Substitutions in a minibinder against a putative pre-16S rRNA nuclease

The target, a putative pre-16S rRNA nuclease from a Clostridiales bacterium (possibly one domain of it): MIIMGIDFGDARMGIAFCDEEERMAFAKETVKVTSLDQAAEEAVLKAKEEGARLLVVGMPRNMDGSLGPRAEKTWRFIALLQSKCELPVETVDERLTTMAAHTLLHEAGIKKGRSKGVVDALAAKLILESFMKRYKRE

The starting design, a 68-residue minibinder: MTKEEILEELRELEKKYGVDEIRVKEIDGEFRVFIIHDDFVPEARSLEEAPLALEIFKKYAERKRRRQ

Predicted complex (target, then binder):
């Protein structure tokens, strides 16, 4: 099935998908966030366009593992997703995915001057990959 | 596909679609391909994945061209 990965943030939302056969996740795009409702509407629209059957959202945690205000915003975003579509929504711990995205670009020799959108979209890919690895282990 | 075939396809992609950046590297014996166009990054982490990354890129690049 096609699965959509989401890196939800205050200013931007990174979007990733996998192929129908779940062989590979890829960074698709980044969307500006102006409100929680707008972000949820955009996410649902893109999920329908690609035929996604499952949404995976990164859940931010403090580095000590505790939840904070960003986790509350993410839960509200998820509630809006669920109110706007009937697709299941799963969460994945997103600690270090932004740092991992930066590391991936550095290892590839891609310059740091690349837009923040590339980092956010890659973070969404890493979130989706994390879910897919967990799913296959079960 | 062979490495040579994949490199040929990447050159043709860059010429046809004008992608922002293509990087090809071998890291720890793994053939890695990064295709970057705006925030769209279909990435292959092995030679086995490279045809799939090309397929994904072509699908979305062609959709964007037809809309413009």
């Amino acid at each position: 099935m096609i699965i959509m990965g989401i890196d939800f943030g205050d200013a931007r939302m990174g979007i990733a998908f996998c192929d129908e056969e779940e062989r590979m996740a890829f960074a698709k795009e980044t969307v500006k966030v102006t409100s929680l409702d707008q972000a949820a509407e955009e996410a649902v629209l893109k999920a329908k366009e690609e035929g996604a059957r499952l949404l995976v959202v990164g859940m931010p945690r403090n580095m000590d593992g505790s939840l904070g205000p960003r986790a509350e915003k993410t839960w509200r975003f998820i509630a809006l997703l669920q109110s706007k579509c009937e697709l299941p929504v799963e969460t994945v711990d997103e600690r270090l995915t932004t740092m991992a995205a930066h590391t991936l670009l550095h290892e590839a020799g891609i310059k740091k001057g690349r837009s923040k959108g590339v980092v956010d979209a890659l973070a969404a890919k890493l979130i989706l990959e994390s879910f897919m690895k967990r799913y296959k282990r079960e | 596909m062979t490495k040579e075939e994949i490199l040929e396809e990447l050159r043709e992609l860059e010429k046809k679609y004008g992608v922002d950046e293509i990087r090809v590297k071998e890291i720890d014996g793994e053939f890695r391909v990064f295709i970057i166009h705006d925030d769209f990054v279909p990435e292959a982490r092995s030679l086995e994945e490279a045809p799939l990354a090309l397929e994904i890129f072509k699908k979305y690049a062609e959709r964007k061209r037809r809309r413009q």

The site on the target includes Met24 in a loop, a strand from Phe26 to Thr30, a patch formed by Leu104, Ala108 and Ile110, and charged helical residues such as Glu50, Lys125 and Glu129. The binder pairs its third strand with the target's strand, lays its second helix over target Met24 and Phe26, and meets the Ile110 patch with its first two strands. Every structure here is computed, and every binding outcome is inferred from those structures without any measurement. Each trial changes the working design, meaning the best binder so far, and is compared with it.

Trial 1, p.Glu21Asp, is predicted to weaken binding and is dropped. Glu21, on the binder's first strand, rests against target Ile110 and forms a salt bridge with target Arg114. Aspartate keeps the charge but is one methylene shorter. Lost reach may matter, although the variant cannot be placed reliably enough to tell.

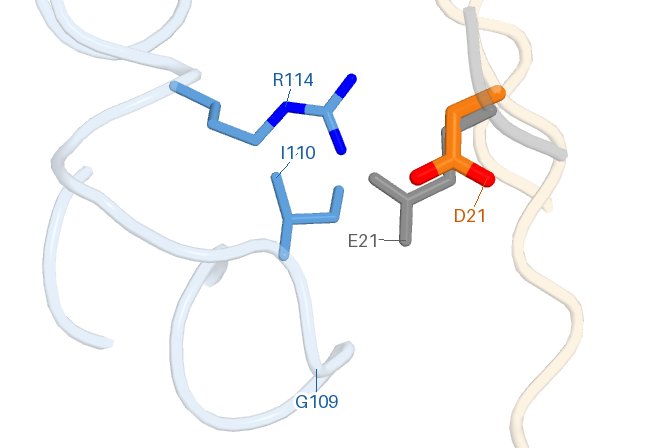
The site of p.Glu21Asp near target Ile110 and Arg114, with the old side chain gray, the new one orange and target residues blue. Here and below, any dashes link polar atoms that lie close in one sampled model; the text goes by what most predictions agree on, which may be fewer bonds.

With p.Tyr60Arg in trial 2, computed binding goes down, so tyrosine stays. This residue in the binder's second helix lies against target Phe26, Lys28 and Glu50 and hydrogen-bonds to the glutamate. Arginine removes the ring and could bring positive charge near Lys28, but the modelled complex is too uncertain to confirm either explanation.

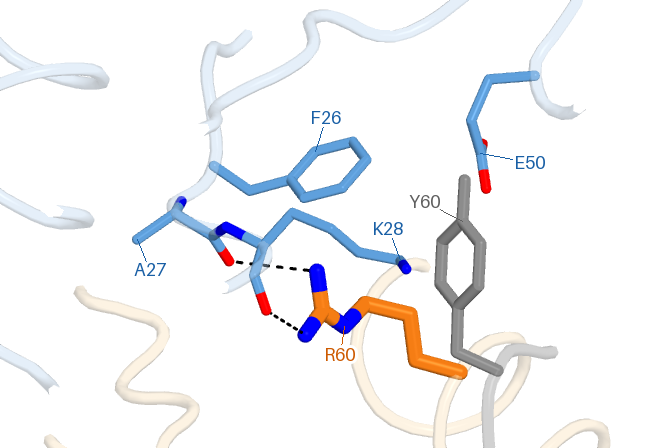
Close-up of p.Tyr60Arg with target Phe26, Lys28 and Glu50.

Trial 3, p.Arg23Lys, is predicted to bind more tightly and becomes the working design. On the binder's first strand, arginine hydrogen-bonds to the backbone of target Gly109, whereas lysine lies against target Ile110. Binder Asp20 also gains a salt bridge with target Arg114. Lysine's methylene chain plausibly suits the hydrophobic isoleucine.

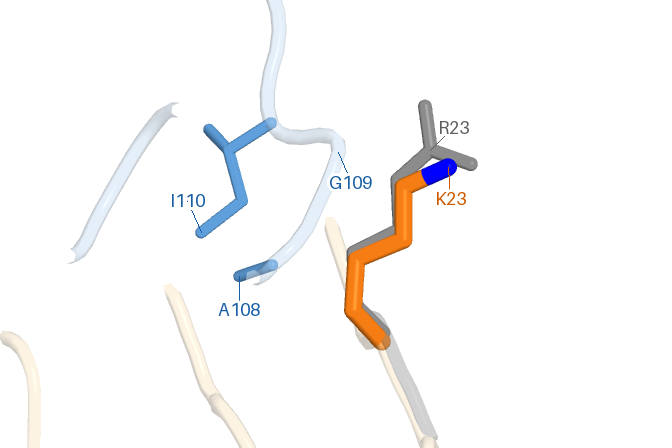
Close-up of p.Arg23Lys with target Ala108, Gly109 and Ile110.

In trial 4, p.Pro42Val is predicted to strengthen binding and is carried forward. Proline in the binder's third strand only grazes target Met24, Phe26 and Ala27. Valine settles against Phe26, and neighbouring binder Val41 now packs against Ala27. Binder Ile27 and Tyr60 lose contact with target Glu107 and Phe26 respectively, and binder Arg45 is no longer near the like charge of target Lys133. Valine favors strand geometry far more than proline does, which probably helps where the two proteins' strands pair.

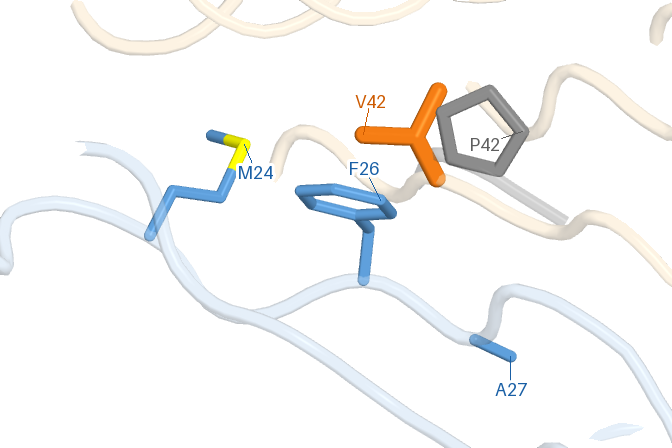
Close-up of p.Pro42Val with target Met24, Phe26 and Ala27.

Trial 5, p.Asp39Asn, leaves computed binding about the same and is not adopted. In this binder loop, either residue touches target Glu29 and Gly117 and hydrogen-bonds to the backbone of target Val118. A short hydrogen-bonding side chain appears sufficient, with or without the charge.

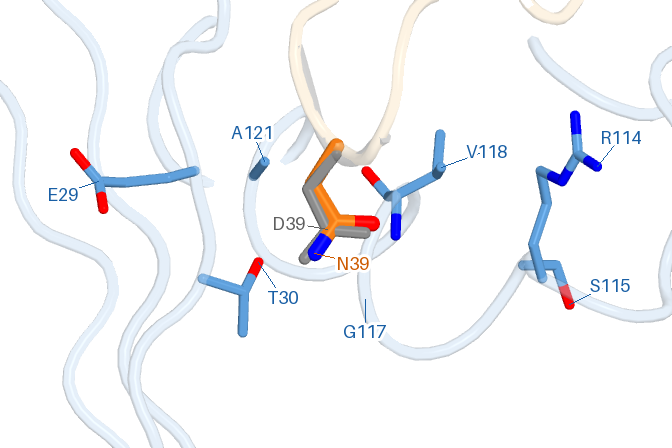
Close-up of p.Asp39Asn with target Glu29, Gly117 and Val118.

Trial 6, p.Ala53Glu, is predicted to bind much more weakly and is discarded. Ala53, in the binder's second helix, sits directly against target Met24. The variant has no dependable bound arrangement, but a larger, charged side chain would plausibly crowd the methionine and be costly to bury.

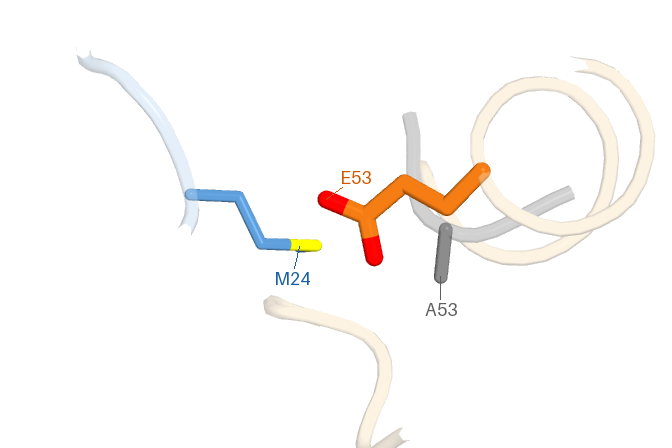
The p.Ala53Glu variant laid onto the earlier design's pose, beside target Met24.

With p.Phe34Ile in trial 7, predicted binding is essentially unchanged, and phenylalanine stays. From the binder's second strand, the ring covers target Leu104, Ala108 and Ile110. Isoleucine keeps the latter two but loses Leu104, while binder Arg45 again approaches target Lys133. The patch seems to accept an aliphatic side chain about as well as an aromatic one.

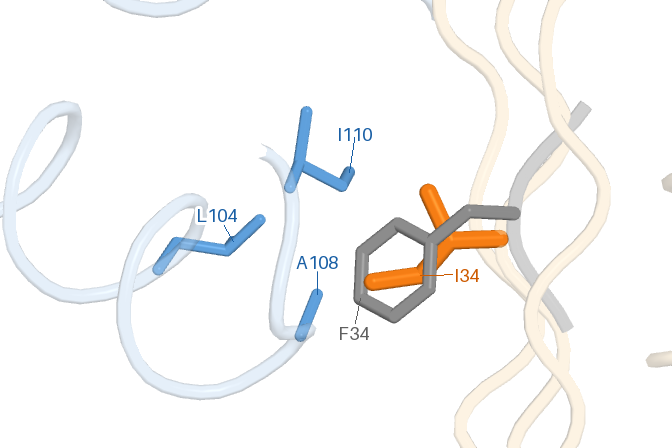
Close-up of p.Phe34Ile with target Leu104, Ala108 and Ile110.

Trial 8 applies p.Glu21Asp to the current working design, and computed binding holds roughly level, so it is not kept. Glutamate's packing against target Ile110 gives way to a glancing contact with target Gly109. Binder Asp20 loses its salt bridge to target Arg114, while binder Arg32 gains one to target Glu107, which may offset the losses.

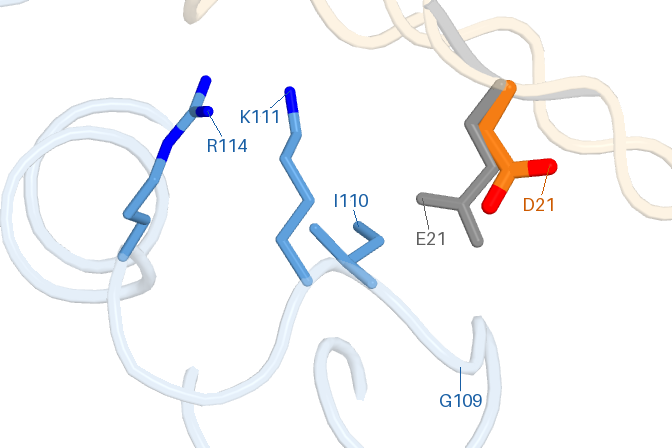
Close-up of p.Glu21Asp with target Gly109, Ile110 and Arg114.

In trial 9, p.Ala53Asn sends computed binding sharply down and is dropped. Alanine's snug contact with target Met24 is replaced by a complex that cannot be modelled with confidence. Since neutral asparagine fares as poorly as glutamate, charge alone is an unlikely cause, and size or polarity is the better inference.

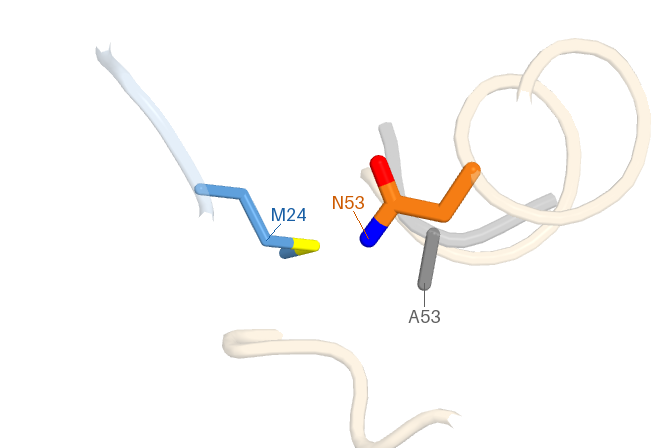
The p.Ala53Asn variant laid onto the earlier design's pose, beside target Met24.

Trial 10, p.Leu13Ile + p.Lys25Met + p.Ile27Val, is predicted to bind more tightly, and all three enter the working design. Position 13, in the binder's first helix, has no persistent target contact either way. On the first strand, Met25 keeps lysine's packing against target Ala108 but loses its backbone hydrogen bond there, and Val27 gives up a faint contact with target Glu107. Binder Glu21 gains a hydrogen bond to the backbone of target Lys112, while binder Asp20 loses its bridge to target Arg114. Methionine is a reasonable partner for alanine, but no single substitution can be credited.

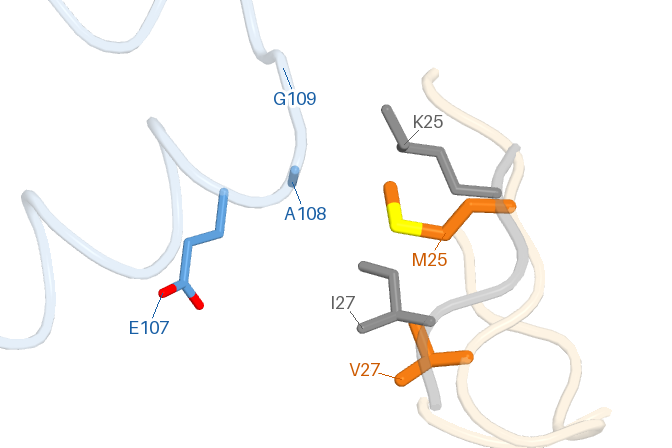
Close-up of p.Lys25Met and p.Ile27Val with target Glu107, Ala108 and Gly109.

Trial 11, p.Leu10Phe, is predicted to weaken binding and is left out. Neither side chain, in the binder's first helix, makes lasting contact with the target. Binder Lys23 picks up target Ala108, and binder Glu43 comes near the like charge of target Glu129. These contacts do not clearly explain the result; the bulkier ring may disturb the binder's own packing.

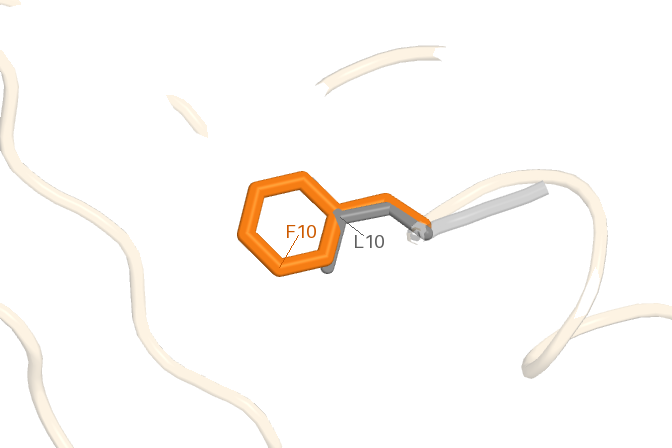
Close-up of p.Leu10Phe, with no target residue near enough to be drawn.

When trial 12 returns to p.Glu21Asp, computed binding goes down and glutamate is retained. Binder Glu21 now packs against target Ile110 and Lys111 and hydrogen-bonds to the backbone of target Lys111 and Lys112. Aspartate merely brushes Ile110 and Lys111, and binder Glu43 again nears target Glu129. The cost of shortening this side chain seems to depend on its surroundings, and here there are backbone hydrogen bonds to lose.

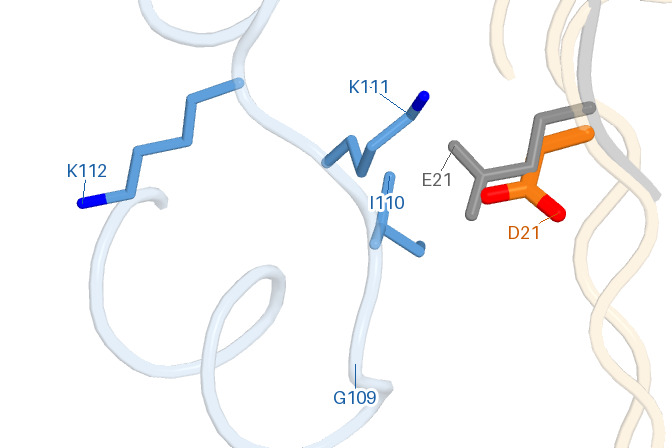
Close-up of p.Glu21Asp with target Ile110, Lys111 and Lys112.

Trial 13, p.Glu21Asp + p.Asp39Asn + p.Tyr60Phe, is predicted to bind more weakly and is not kept. Binder Asp21 trades glutamate's hold on target residues 110 to 112 for a salt bridge with target Arg114. Binder Asn39 preserves the loop's contacts and adds packing against target Val118, and binder Phe60 lies on target Lys28 as tyrosine does. Binder Glu43 again approaches target Glu129. Given trial 12, p.Glu21Asp could account for the decline by itself.

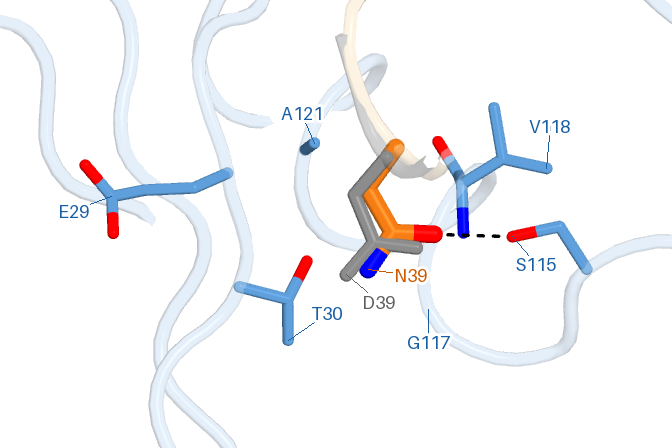
Close-up of p.Asp39Asn with target Glu29, Gly117 and Val118.

In trial 14, p.Phe34Lys is predicted to weaken binding greatly, so it is discarded. Lysine hardly reaches target Leu104 and Ala108 and leaves Ile110 altogether. Binder Glu21 also loses Ile110 and its hydrogen bonds to the target backbone. Taken with the tolerated isoleucine, this suggests that position 34 needs a hydrophobic side chain, which may also steady the contacts nearby.

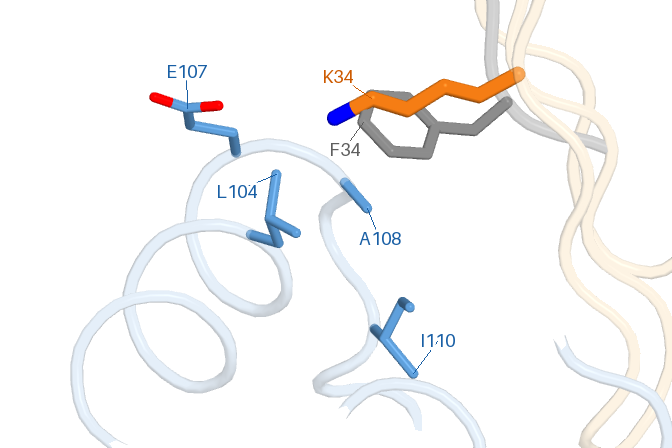
Close-up of p.Phe34Lys with target Leu104, Ala108 and Ile110.

Trial 15, p.Glu49Asp, makes little difference to computed binding and is not adopted. Glu49 in the binder's second helix leans on target Met24, which the shorter aspartate only skims. This contact appears dispensable. Binder Glu43 nears target Glu129 here too, so that approach alone is a poor explanation for the earlier declines.

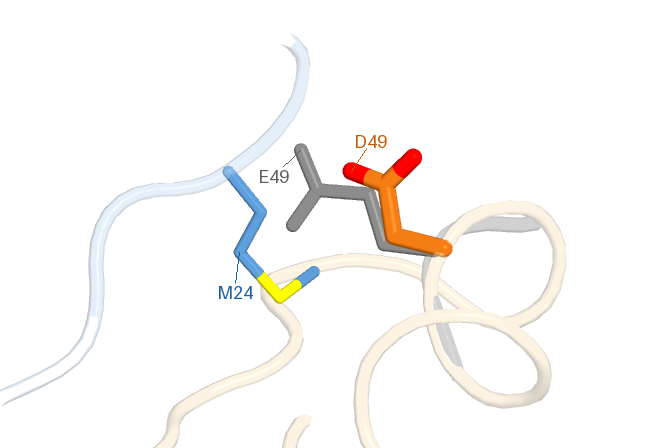
Close-up of p.Glu49Asp with target Met24.

With p.Lys23Asn in trial 16, computed binding goes down, and lysine stays. Asparagine leaves target Ile110 to touch target Ala108 and hydrogen-bond to its backbone. Binder Glu21 loses its bond to target Lys112, binder Asp39 gains one to target Ser115, and binder Glu43 nears target Glu129. As with the original arginine, a backbone hydrogen bond from position 23 seems worth less than lysine's fit against Ile110.

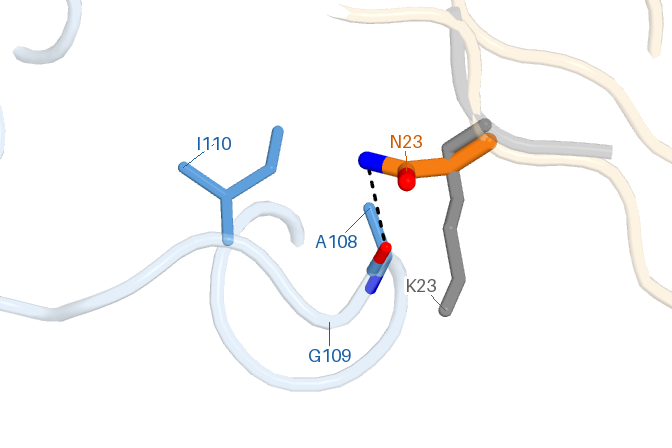
Close-up of p.Lys23Asn with target Ala108, Gly109 and Ile110.

Trial 17, p.Glu21Asp + p.Lys23Asn + p.Leu52Met, is predicted to bind more weakly and is dropped. Binder Asp21 has no stable target contact, binder Asn23 just skirts target Ala108 and Gly109, and binder Phe34 loses target Ile110. In the second helix, Met52 packs against target Arg23 and Met24 as leucine does. Binder Asp20 and Asp38 gain polar contacts with target Arg114, and binder Val41 meets target Leu122, but these apparently cannot make up for the loosened grip around Ile110.

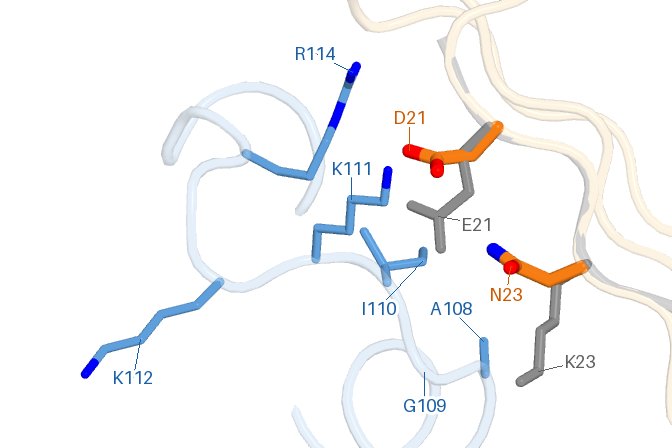
Close-up of p.Glu21Asp and p.Lys23Asn with target Ala108, Ile110, Lys111 and Lys112.

Trial 18, p.Glu21Lys + p.Lys23Glu + p.Phe40Lys, brings a large drop in computed binding and is discarded. It reverses the charges of two binder residues that contact target Ile110 and replaces the third-strand ring lying on target Phe26 and Lys28. Both new lysines could face target lysines, but no trustworthy complex emerges, and the three effects cannot be separated.

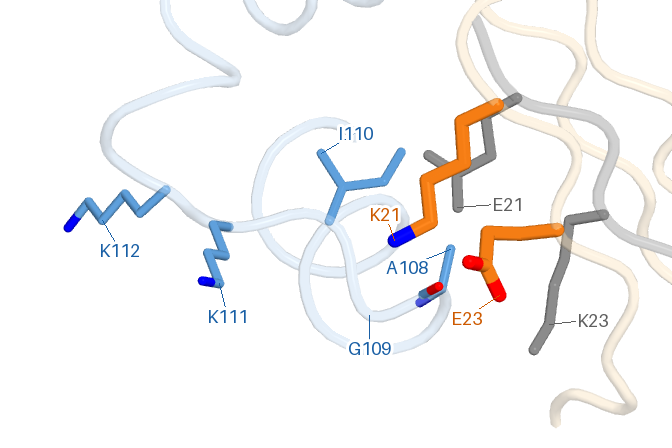
Close-up of p.Glu21Lys and p.Lys23Glu with target Ile110, Lys111 and Lys112.

Trial 19, p.Glu21Arg + p.Arg32Thr + p.Glu43His, is predicted to weaken binding and is not carried forward. Binder Arg21 still touches target Ile110 but hydrogen-bonds to the backbone of target Ala108 instead of Lys111 and Lys112. Binder Thr32 loses a marginal contact with target Leu104, and binder His43 gives up the salt bridge to target Lys125 for light contacts. Binder Lys23 and Phe34 slip off Ile110 and Met25 off Ala108, although binder Asp39 and Val41 gain packing on target Val118 and Leu122. Several losses could contribute, and none is isolated.

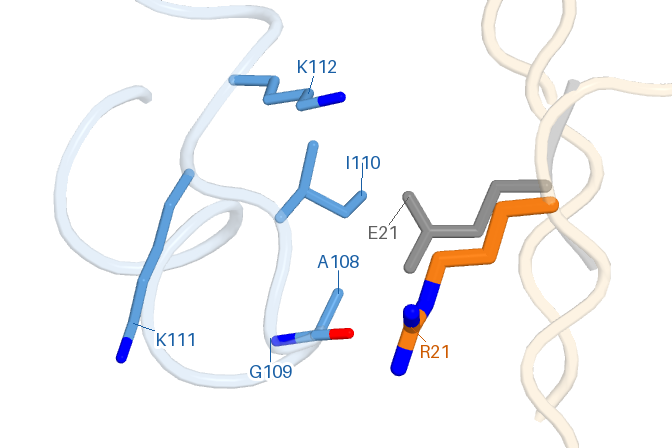
Close-up of p.Glu21Arg with target Ala108, Ile110, Lys111 and Lys112.

The best design overall is the one from trial 10, carrying p.Leu13Ile + p.Arg23Lys + p.Lys25Met + p.Ile27Val + p.Pro42Val. It is predicted to bind much more tightly than the starting design, and its interface is modelled with confidence.

Its sequence: MTKEEILEELREIEKKYGVDEIKVMEVDGEFRVFIIHDDFVVEARSLEEAPLALEIFKKYAERKRRRQ

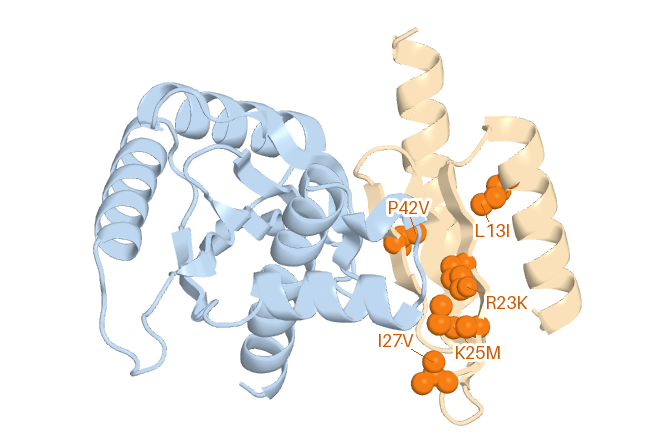
The whole final complex, with the target pale blue, the binder pale orange and side chains that differ from the start as orange spheres.

For this target, the predictions favor hydrophobic cover over the Leu104, Ala108 and Ile110 patch, with phenylalanine or isoleucine at binder position 34 and lysine at 23, supported in the model by binder Met25 and Ile36. At position 21 they favor glutamate, which reaches the backbone of target Lys111 and Lys112. Along the target's strand, binder Val41 pairs with Ala27, binder Phe40 and Val42 meet Phe26, and aspartate or asparagine at 39 bonds to the backbone of target Val118. The binder's second helix should keep a small alanine at 53 against target Met24, flanked by Leu52 and Ile56, and tyrosine at 60 fares better than arginine. Salt bridges from binder Asp20, Glu43, Arg45 and Arg63 to target Lys112, Lys125, Glu129 and Glu50 complete the modelled interface, though none is tested alone.

The predictions argue most strongly against a larger polar residue at binder position 53, lysine at 34, and the combined charge changes at 21, 23 and 40. They also disfavor short side chains at 21 and 23, proline at 42 and phenylalanine at 10.